# Meeting an acidic, aromatic surface: a minibinder for YncA

Some protein surfaces offer a binder one obvious handle. This one offers two that pull in different directions. The target is the L-amino acid N-acyltransferase YncA from Halobacterium, and the site combines a dense scatter of aspartates and glutamates with patches of aromatic and greasy side chains. A binder needs positive charge for the acids and hydrophobic surface for the rest, each in the right place. Which positions need which?

All the structures and binding outcomes below are computed, not measured in a laboratory.

Target sequence: MNVREARPGDASAVRRVADAAWHDAHAPIVGPETVEEFLANYYDVADLRARYAEDDGSTTFVAEDGEVVGYATGVPTDDAYDLAAIYVHPDRQSEGVGSRLVETVESRARETDYDTLRLVVMADNDSSRGFYEAHGFEHADDDYDSELGVQNCIYEKRLD

Starting binder sequence: GIRFIVPLYLVDEESGSELPSVPVKIKDKEGLEEKIKEKLKEVFNAEDVEVKLLSKNLGKMRLPIKAEIDGKKYEGYAYIIRVR

Computed backbone of the complex, before any changes:
Amino acid sequence: MNVREARPGDASAVRRVADAAWHDAHAPIVGPETVEEFLANYYDVADLRARYAEDDGSTTFVAEDGEVVGYATGVPTDDAYDLAAIYVHPDRQSEGVGSRLVETVESRARETDYDTLRLVVMADNDSSRGFYEAHGFEHADDDYDSELGVQNCIYEKRLD
Amino acid sequence: GIRFIVPLYLVDEESGSELPSVPVKIKDKEGLEEKIKEKLKEVFNAEDVEVKLLSKNLGKMRLPIKAEIDGKKYEGYAYIIRVR
């Protein structure tokens, strides 16, 4: 398994993983129509291709094992390095893909002189919260997502 | 709370040079133009900033945008990254 920066040609593969992962993780909570709308809005293939070709400051990493099986997006901001998205294809979970992606984003955050990695996770998503806690993240704050009608937790990890 | 991170890809209309990325962290998309304007003003210590989103469909992740920062004109895209 190899983790590398996404290229414009990876856009369709990222969309495929997002489609499977969002339906698995979120459709039971928000319904499949809401997931399909979010994917159309935020994972449009032409838009992803353009973003991966343009330097907007964000970096998407892909995990590949013959094909793309996961991705993560990191964004350097003025107060933290934000792990804005991390998803693994449901059929490839519990194989260490997520750990490799988190570690890659952590390395990038350190290389860009950040001392804090930040993310958001649904409060009811016990398995993801446990995964982040196992990687040294701590629950730092709460946030209500009125668009989705869910409670979120904000997690932070001090680097170094 | 943060639900979106909005990185900006802006190119000087005259020179073609890319502006350094200026991500905006937002809870919702209300007043997105004003939020971008205030961030650009802060980051560049600018006196006058104007921002115009060229699309009314804020449900899309790639939004064409124009900006003017102390008389210099930029065009490009605001990207909407849903934090999840």
């Amino acid at each position: 398994m190899n983790v590398r920066e996404a290229r414009p040609g990876d856009a369709s593969a990222v969309r495929r993983v997002a489609d499977a992962a969002w339906h698995d993780a979120h459709a039971p909570i928000v319904g499949p129509e809401t997931v399909e709308e979010f994917l159309a809005n935020y994972y449009d293939v032409a838009d992803l291709r353009a973003r991966y070709a343009e330097d907007d400051g964000s970096t998407t990493f892909v995990a590949e094992d013959g094909e793309v099986v996961g991705y993560a997006t990191g964004v350097p901001t003025d107060d933290a390095y934000d792990l804005a998205a991390i998803y693994v294809h449901p059929d490839r979970q519990s194989e260490g893909v997520g750990s490799r992606l988190v570690e890659t984003v952590e390395s990038r955050a350190r290389e860009t002189d950040y001392d804090t990695l930040r993310l958001v996770v649904m409060a009811d998503n016990d398995s993801s919260r446990g995964f982040y806690e196992a990687h040294g993240f701590e629950h730092a704050d709460d946030d209500y997502d009125s668009e989705l009608g869910v409670q979120n937790c904000i997690y932070e990890k001090r680097l170094d | 709370g943060i639900r979106f991170i909005v990185p900006l890809y802006l190119v000087d209309e005259e020179s073609g040079s890319e502006l350094p990325s200026v991500p905006v962290k937002i809870k919702d998309k209300e007043g997105l133009e004003e939020k971008i304007k205030e961030k650009l003003k802060e980051v560049f210590n600018a006196e006058d900033v104007e921002v115009k989103l060229l699309s009314k469909n804020l449900g899309k992740m790639r939004l064409p945008i124009k900006a003017e920062i102390d008389g210099k004109k930029y065009e490009g895209y605001a990207y909407i990254i849903r934090v999840r």

On the target, the acids include Asp47, Glu54, Asp55, Asp56, Asp78, Asp79, Asp82, Asp143 and Asp145. Among them sit Trp22, Phe38, Tyr42, Val75, Val120 and Met122. The binder is a minibinder of 84 residues. Each round makes one change to the current lead, which at first is the starting design.

## R84K

Q: Position 84 is the binder's last residue. Does the R84K variant bind the target more tightly than the current lead does?

A: No, it is predicted to bind less tightly, so the starting design stays in the lead. Arg84 packs on the target's Trp22 and Met122, and its backbone hydrogen-bonds with the backbone of Ala84. Lys84 packs on Tyr87 and Val120 instead, and the backbone bond is gone. The positive charge is the same in both, so the likelier cause is the lost contact with Trp22 and Met122.

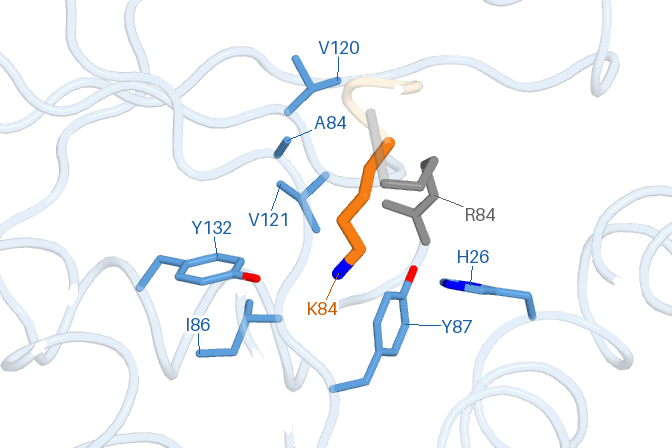
R84K in close-up, old side chain gray and new one orange, with the target's His26, Ala84, Ile86, Tyr87, Val120, Val121 and Tyr132 in blue. Here and below, any dashes link polar atoms that lie close in one sampled model; the description keeps to bonds found in a majority of the models.

## I80L

Q: Ile80 lies on the binder's last strand. Would the I80L variant hurt the binder's grip on the target?

A: No, binding is predicted to hold about steady, and the lead does not change. Ile80 packs on the target's Tyr42, while Leu80 only grazes it. Nearby, the binder's Met61 also stops packing on Arg51. Leucine and isoleucine are similar in size and equally greasy, which may be why so little is lost.

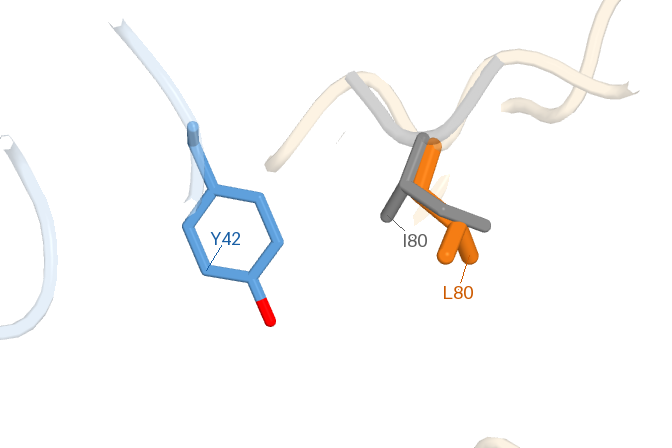
I80L in close-up, beside the target's Tyr42.

## Y9T

Q: Tyr9 sits on the binder's second strand. Label the Y9T variant as gain, loss or neutral with respect to predicted binding.

A: Loss, and a plain one; the lead stays put. Tyr9 lies against the target's Glu54 and Asp55. Thr9 hydrogen-bonds to Glu54 and packs on Asp56, but the surroundings loosen: the binder's Ser21 no longer packs on Asp56, nor Pro23 on Val75. A small side chain probably cannot cover the surface that the broad tyrosine ring does.

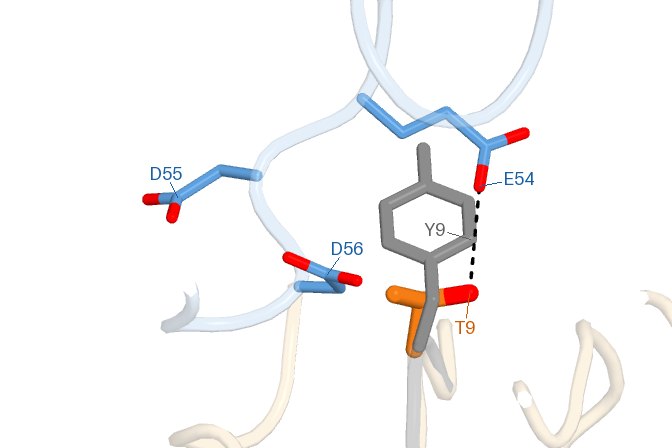
Y9T in close-up, with the target's Glu54, Asp55 and Asp56.

## I5Y

Q: Ile5 is on the binder's first strand. Does the I5Y variant bind more tightly than the current lead?

A: No, the prediction is for weaker binding, and the starting design remains the lead. Ile5 packs on the target's Val75 and Asp82. Tyr5 keeps both contacts, adds Thr77, and hydrogen-bonds to Asp82. The price appears elsewhere: the backbone hydrogen bonds from Gly1 to Asp143 and from Arg84 to Ala84 disappear, as does Lys25's hydrogen bond to Thr77. The bulkier ring may disturb its neighbors more than its own contacts repay.

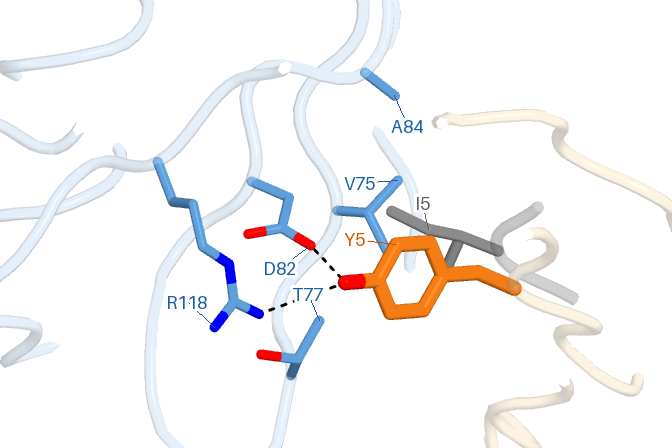
I5Y in close-up, with the target's Val75, Thr77, Asp82, Ala84 and Arg118.

## R62K

Q: Arg62 is on the binder's fifth strand. Would the R62K variant hurt the binder's grip?

A: Yes, it is predicted to weaken binding severely, so the change is dropped. Arg62 packs on the target's Asp47 and Ala50 and forms a salt bridge with Glu54. Lys62 has only a faint touch on Asp47, and the whole pose shifts. Both side chains are positive, so charge alone does not seem to be enough here; arginine's larger head group may be what holds these contacts together.

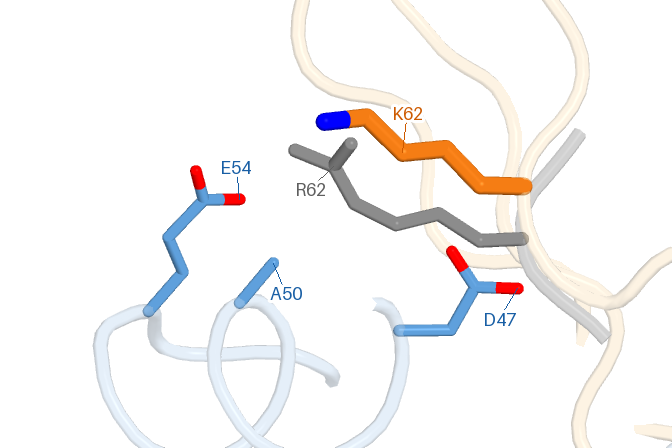
R62K in close-up on the starting design, with the target's Asp47, Ala50 and Glu54.

## K25L

Q: Lys25 is on the binder's third strand. Is the K25L variant a gain, a loss or neutral for predicted binding?

A: Loss, and a large one; the lead is unchanged. Lys25 forms salt bridges with the target's Asp79 and Asp82 and both hydrogen-bonds to and packs on Thr77, despite having the like-charged Arg118 nearby. With Leu25, the model no longer settles on a trustworthy bound arrangement, so there are no new contacts to read. The natural inference is that a greasy, uncharged side chain leaves those two aspartates unanswered.

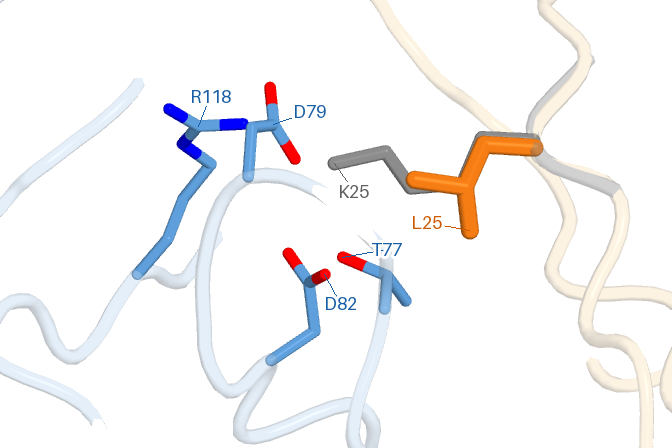
K25L in close-up, the variant laid onto the earlier design's pose, with the target's Thr77, Asp79, Asp82 and Arg118.

## M61Q

Q: Met61 sits in a binder loop. Does the M61Q variant bind more tightly than the current lead?

A: No, it is predicted to bind far less tightly, and the starting design keeps its place. Met61 packs on the target's Tyr42, Asp47, Leu48 and Arg51, and its backbone bonds with that of Asn41. Gln61 keeps the backbone bond and gains hydrogen bonds to Arg51 and to the backbones of Tyr42 and Asp44. It no longer packs on Leu48 or Arg51. More hydrogen bonds do not bring a better prediction, which suggests that greasy contact counts for more at this spot.

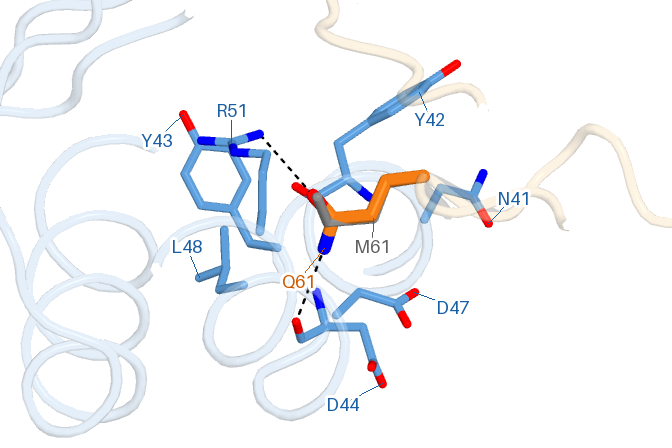
M61Q in close-up, with the target's Asn41, Tyr42, Tyr43, Asp44, Asp47, Leu48 and Arg51.

## G59N

Q: Gly59 is two residues earlier in the same loop. Would the G59N variant hurt the binder's grip?

A: No, it is predicted to improve it, and the design carrying Asn59 becomes the current lead. The contacts do not say why. Gly59 and Asn59 both make only slight contact with the target's Asn41 and Tyr42, and the one listed difference elsewhere is a loss: the binder's Ile81 stops packing on Arg51.

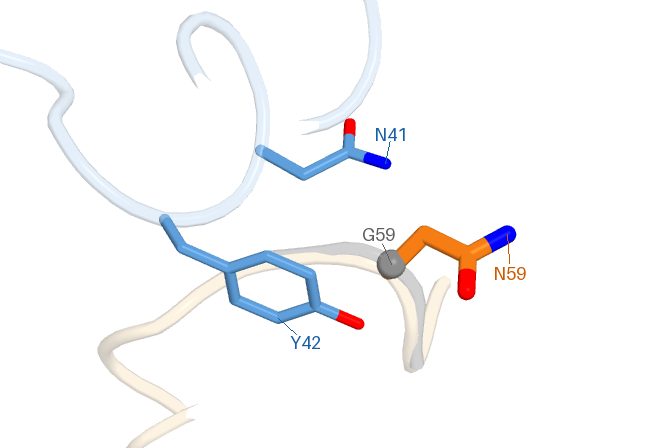
G59N in close-up, with the target's Asn41 and Tyr42.

## R62K, on the Asn59 lead

Q: The same change now meets a different background. Is R62K a gain, a loss or neutral for predicted binding here?

A: Loss, again a large one, and Arg62 stays. This time the model reaches no reliable bound arrangement at all, so the contacts of Lys62 cannot be described. What goes missing is Arg62's packing on the target's Asp47 and Ala50 and its salt bridge with Glu54. Two backgrounds now agree that lysine is a poor stand-in for arginine here.

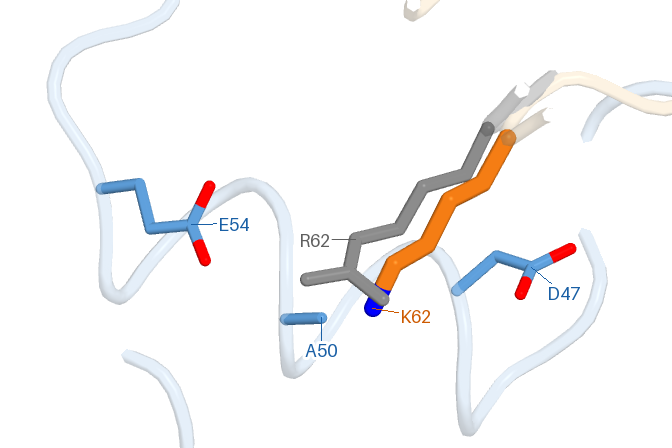
R62K in close-up on the lead carrying Asn59, with the target's Asp47, Ala50 and Glu54.

## R3A

Q: Arg3 is near the start of the binder, on its first strand. Does the R3A variant bind more tightly than the current lead?

A: No, the prediction is for far weaker binding, so the Asn59 design still leads. Arg3 forms salt bridges with the target's Asp143 and Asp145, and its side chain hydrogen-bonds to the backbone of Tyr144. Ala3 holds no steady contact with the target. Farther along, the binder's Arg82 loses its salt bridge with Glu147 and Arg84 its packing on Trp22. Removing a positive charge that faces two aspartates is the likely root of the loss.

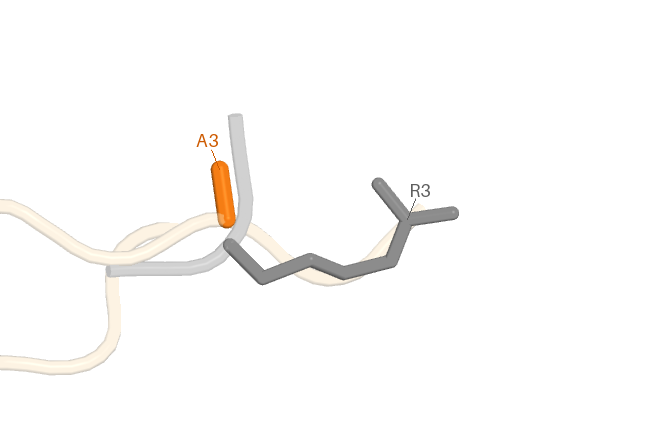
R3A in close-up, the old binder laid onto the new pose, with no target residue close enough to be drawn.

## K39L

Q: Lys39 is on the binder's first helix. Would the K39L variant hurt the binder's grip?

A: Yes, it is predicted to weaken binding greatly, and the lead is kept. Lys39 forms a salt bridge with the target's Asp78; Leu39 makes no steady contact. Lys25 picks up a salt bridge with Asp78 and Lys29 one with Glu147, yet the prediction does not recover. Meanwhile Ile5 stops packing on Asp82, and Ser21 loses its hydrogen bond to the backbone of Asp56. Leucine has no charge to offer an aspartate, which probably accounts for part of the drop.

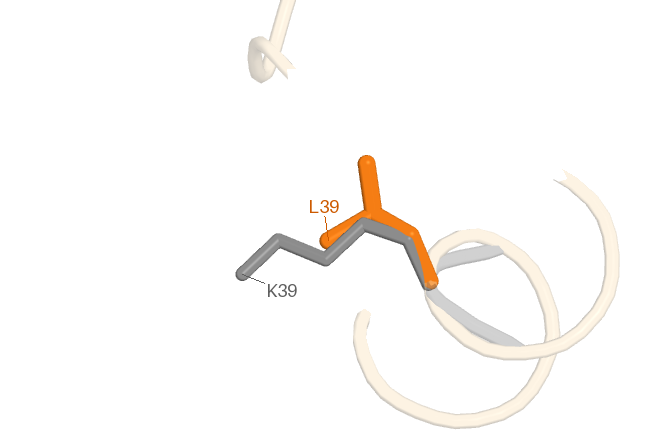
K39L in close-up, the old binder laid onto the new pose, with no target residue close enough to be drawn.

## N59L

Q: Position 59 comes up again, now starting from asparagine. Label N59L as gain, loss or neutral for predicted binding.

A: Loss, and a large one; Asn59 stays. Leu59 only brushes the target's Asn41, much as Asn59 only brushes Asn41 and Tyr42. Other listed contacts actually increase, with the binder's Lys60 forming a salt bridge with Asp44 and Ile81 packing on Arg51. The contacts therefore do not explain the result. One possibility is that a greasy side chain is poorly placed in a loop where it finds little to pack against.

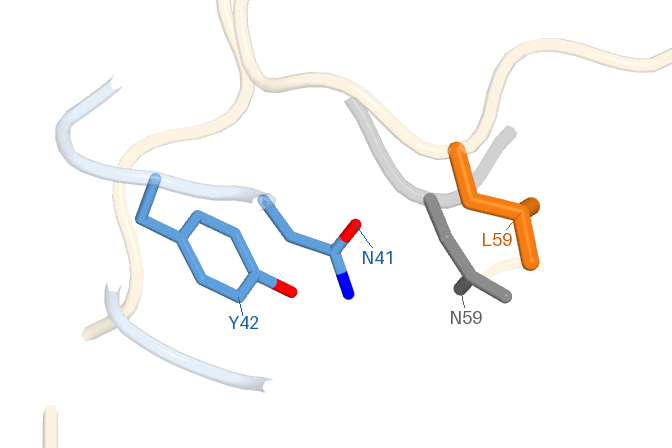
N59L in close-up, with the target's Asn41 and Tyr42.

## I80M

Q: Back on the last strand, does the I80M variant bind more tightly than the current lead?

A: No, it is predicted to bind about as tightly, and the lead stays as it is. Ile80 and Met80 both pack on the target's Tyr42, and the binder's Ile81 regains its packing on Arg51. One greasy side chain replaces another against the same aromatic ring, so a level result is unsurprising.

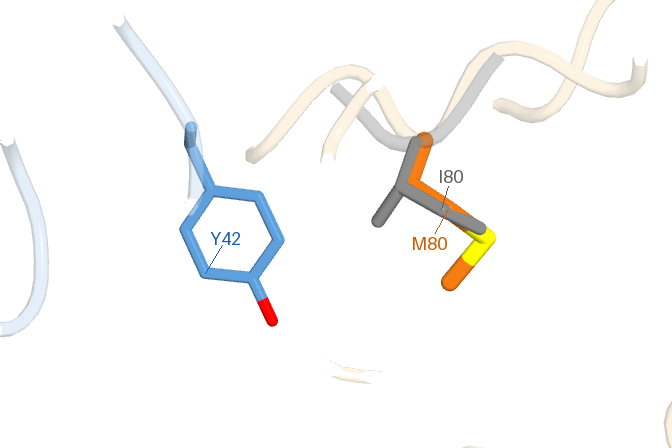
I80M in close-up, beside the target's Tyr42.

## Y77I

Q: Tyr77 is on the same strand, at the margin of the interface. Would the Y77I variant hurt the binder's grip?

A: Yes, it is predicted to weaken binding, and Tyr77 is retained. Before and after, the side chain at 77 makes only marginal contact with the target's Glu54, and no other contact is listed as changing. The interface gives no explanation for this one.

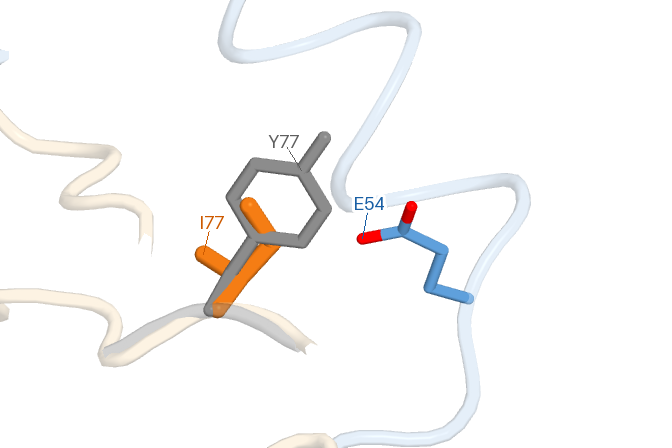
Y77I in close-up, beside the target's Glu54.

## K25M

Q: Position 25 returns with a longer, more flexible greasy side chain than leucine. Is K25M a gain, a loss or neutral for predicted binding?

A: Loss, a plain one, and Lys25 stays. Met25 still packs on the target's Thr77 and touches Asp78 as well. Gone are the hydrogen bond to Thr77 and the salt bridges with Asp79 and Asp82. As with leucine, the missing positive charge is the likely reason.

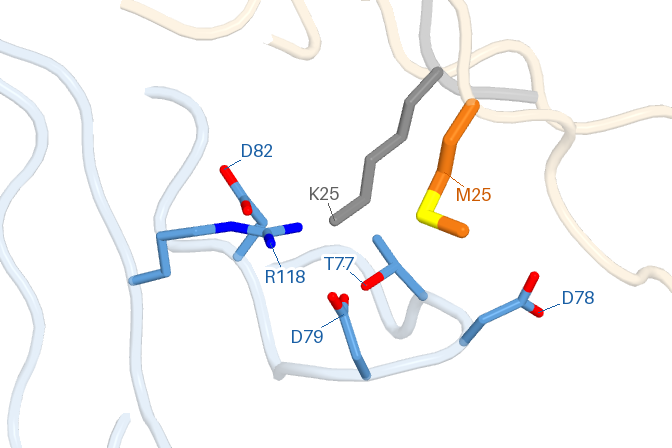
K25M in close-up, with the target's Thr77, Asp78, Asp79, Asp82 and Arg118.

## K60R

Q: Lys60 sits in the loop between Asn59 and Met61. Does the K60R variant bind more tightly than the current lead?

A: No, it is predicted to bind about as tightly, so the lead does not move. Lys60 has only slight contact with the target's Asn41 and Tyr42. Arg60 packs on Asp47 and forms a salt bridge with it. That visible new contact brings no predicted benefit, perhaps because the positive charge was already there.

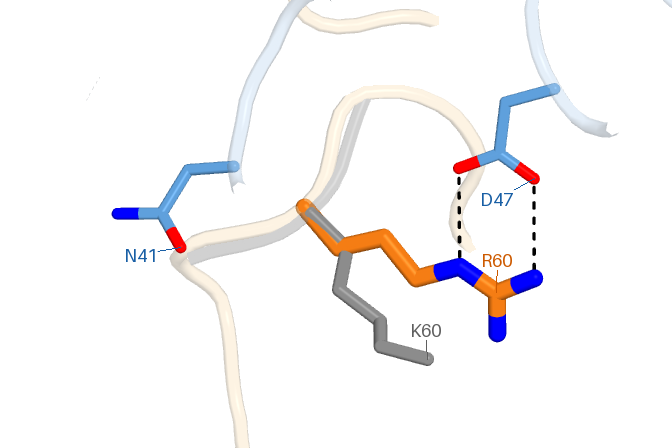
K60R in close-up, with the target's Asn41 and Asp47.

## R84I

Q: The binder's last residue changes again, this time losing its charge. Would the R84I variant hurt the binder's grip?

A: No, it is predicted to improve it, and the design with Asn59 and Ile84 takes the lead. In the Asn59 design, Arg84 packs on the target's Trp22, His26 and Met122, forms a salt bridge with Asp145 and hydrogen-bonds to Asn152. Ile84 gives up the polar contacts but still packs on Trp22 and Met122, and its backbone hydrogen-bonds to Tyr87. A greasy side chain seems to suit this greasy pocket edge better than a charged one.

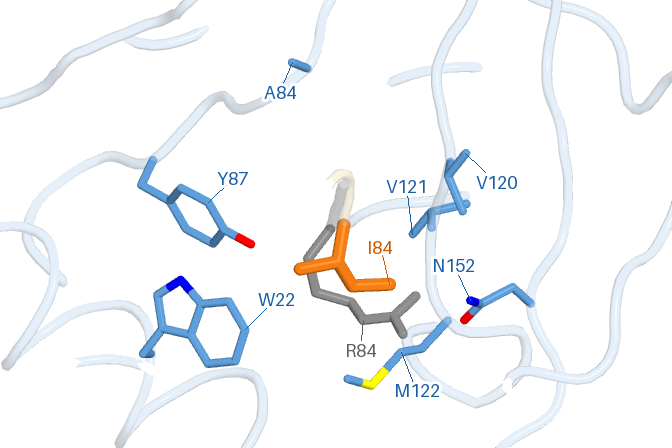
R84I in close-up, with the target's Trp22, Ala84, Tyr87, Val120, Val121, Met122 and Asn152.

## The overall best

The best design overall is the starting binder with two changes, G59N and R84I. It is predicted to bind far better than the start.

Best binder sequence: GIRFIVPLYLVDEESGSELPSVPVKIKDKEGLEEKIKEKLKEVFNAEDVEVKLLSKNLNKMRLPIKAEIDGKKYEGYAYIIRVI

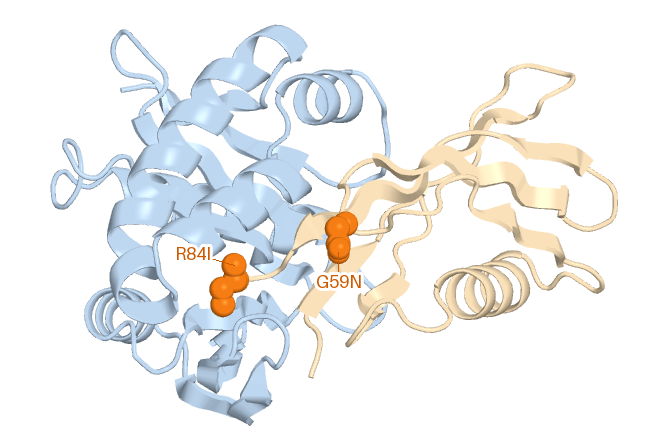
The whole complex, target pale blue and binder pale orange, with the side chains that differ from the start, Asn59 and Ile84, as orange spheres.

## What this target wants from a binder

The predictions favor positive charge where the target's acids cluster. Arg3 faces Asp143 and Asp145, Lys25 faces Asp79 and Asp82, Lys39 faces Asp78, and Arg62 reaches Glu54. Replacing any of the first three with an uncharged side chain is predicted to cost binding. At 62 the kind of positive residue matters too, since lysine fails in both backgrounds.

Elsewhere, the predictions favor greasy or aromatic surface. Position 61 wants methionine rather than glutamine. Position 80 accepts isoleucine, leucine or methionine against Tyr42. Position 9 prefers tyrosine to threonine, while position 5 prefers isoleucine to tyrosine, so bigger is not always better. At 84, beside Trp22 and Met122, isoleucine is predicted to beat arginine, and arginine to beat lysine, though the two comparisons were made in different backgrounds.

Two preferences remain unexplained by contacts: asparagine over both glycine and leucine at 59, and tyrosine over isoleucine at 77.

What to avoid, then, is stripping charge from positions that face aspartates, or trading greasy packing for extra hydrogen bonds at 61. It is also unwise to judge a change by its new contacts alone. Tyr5, Gln61 and Arg60 all gain some, and none is predicted to bind better.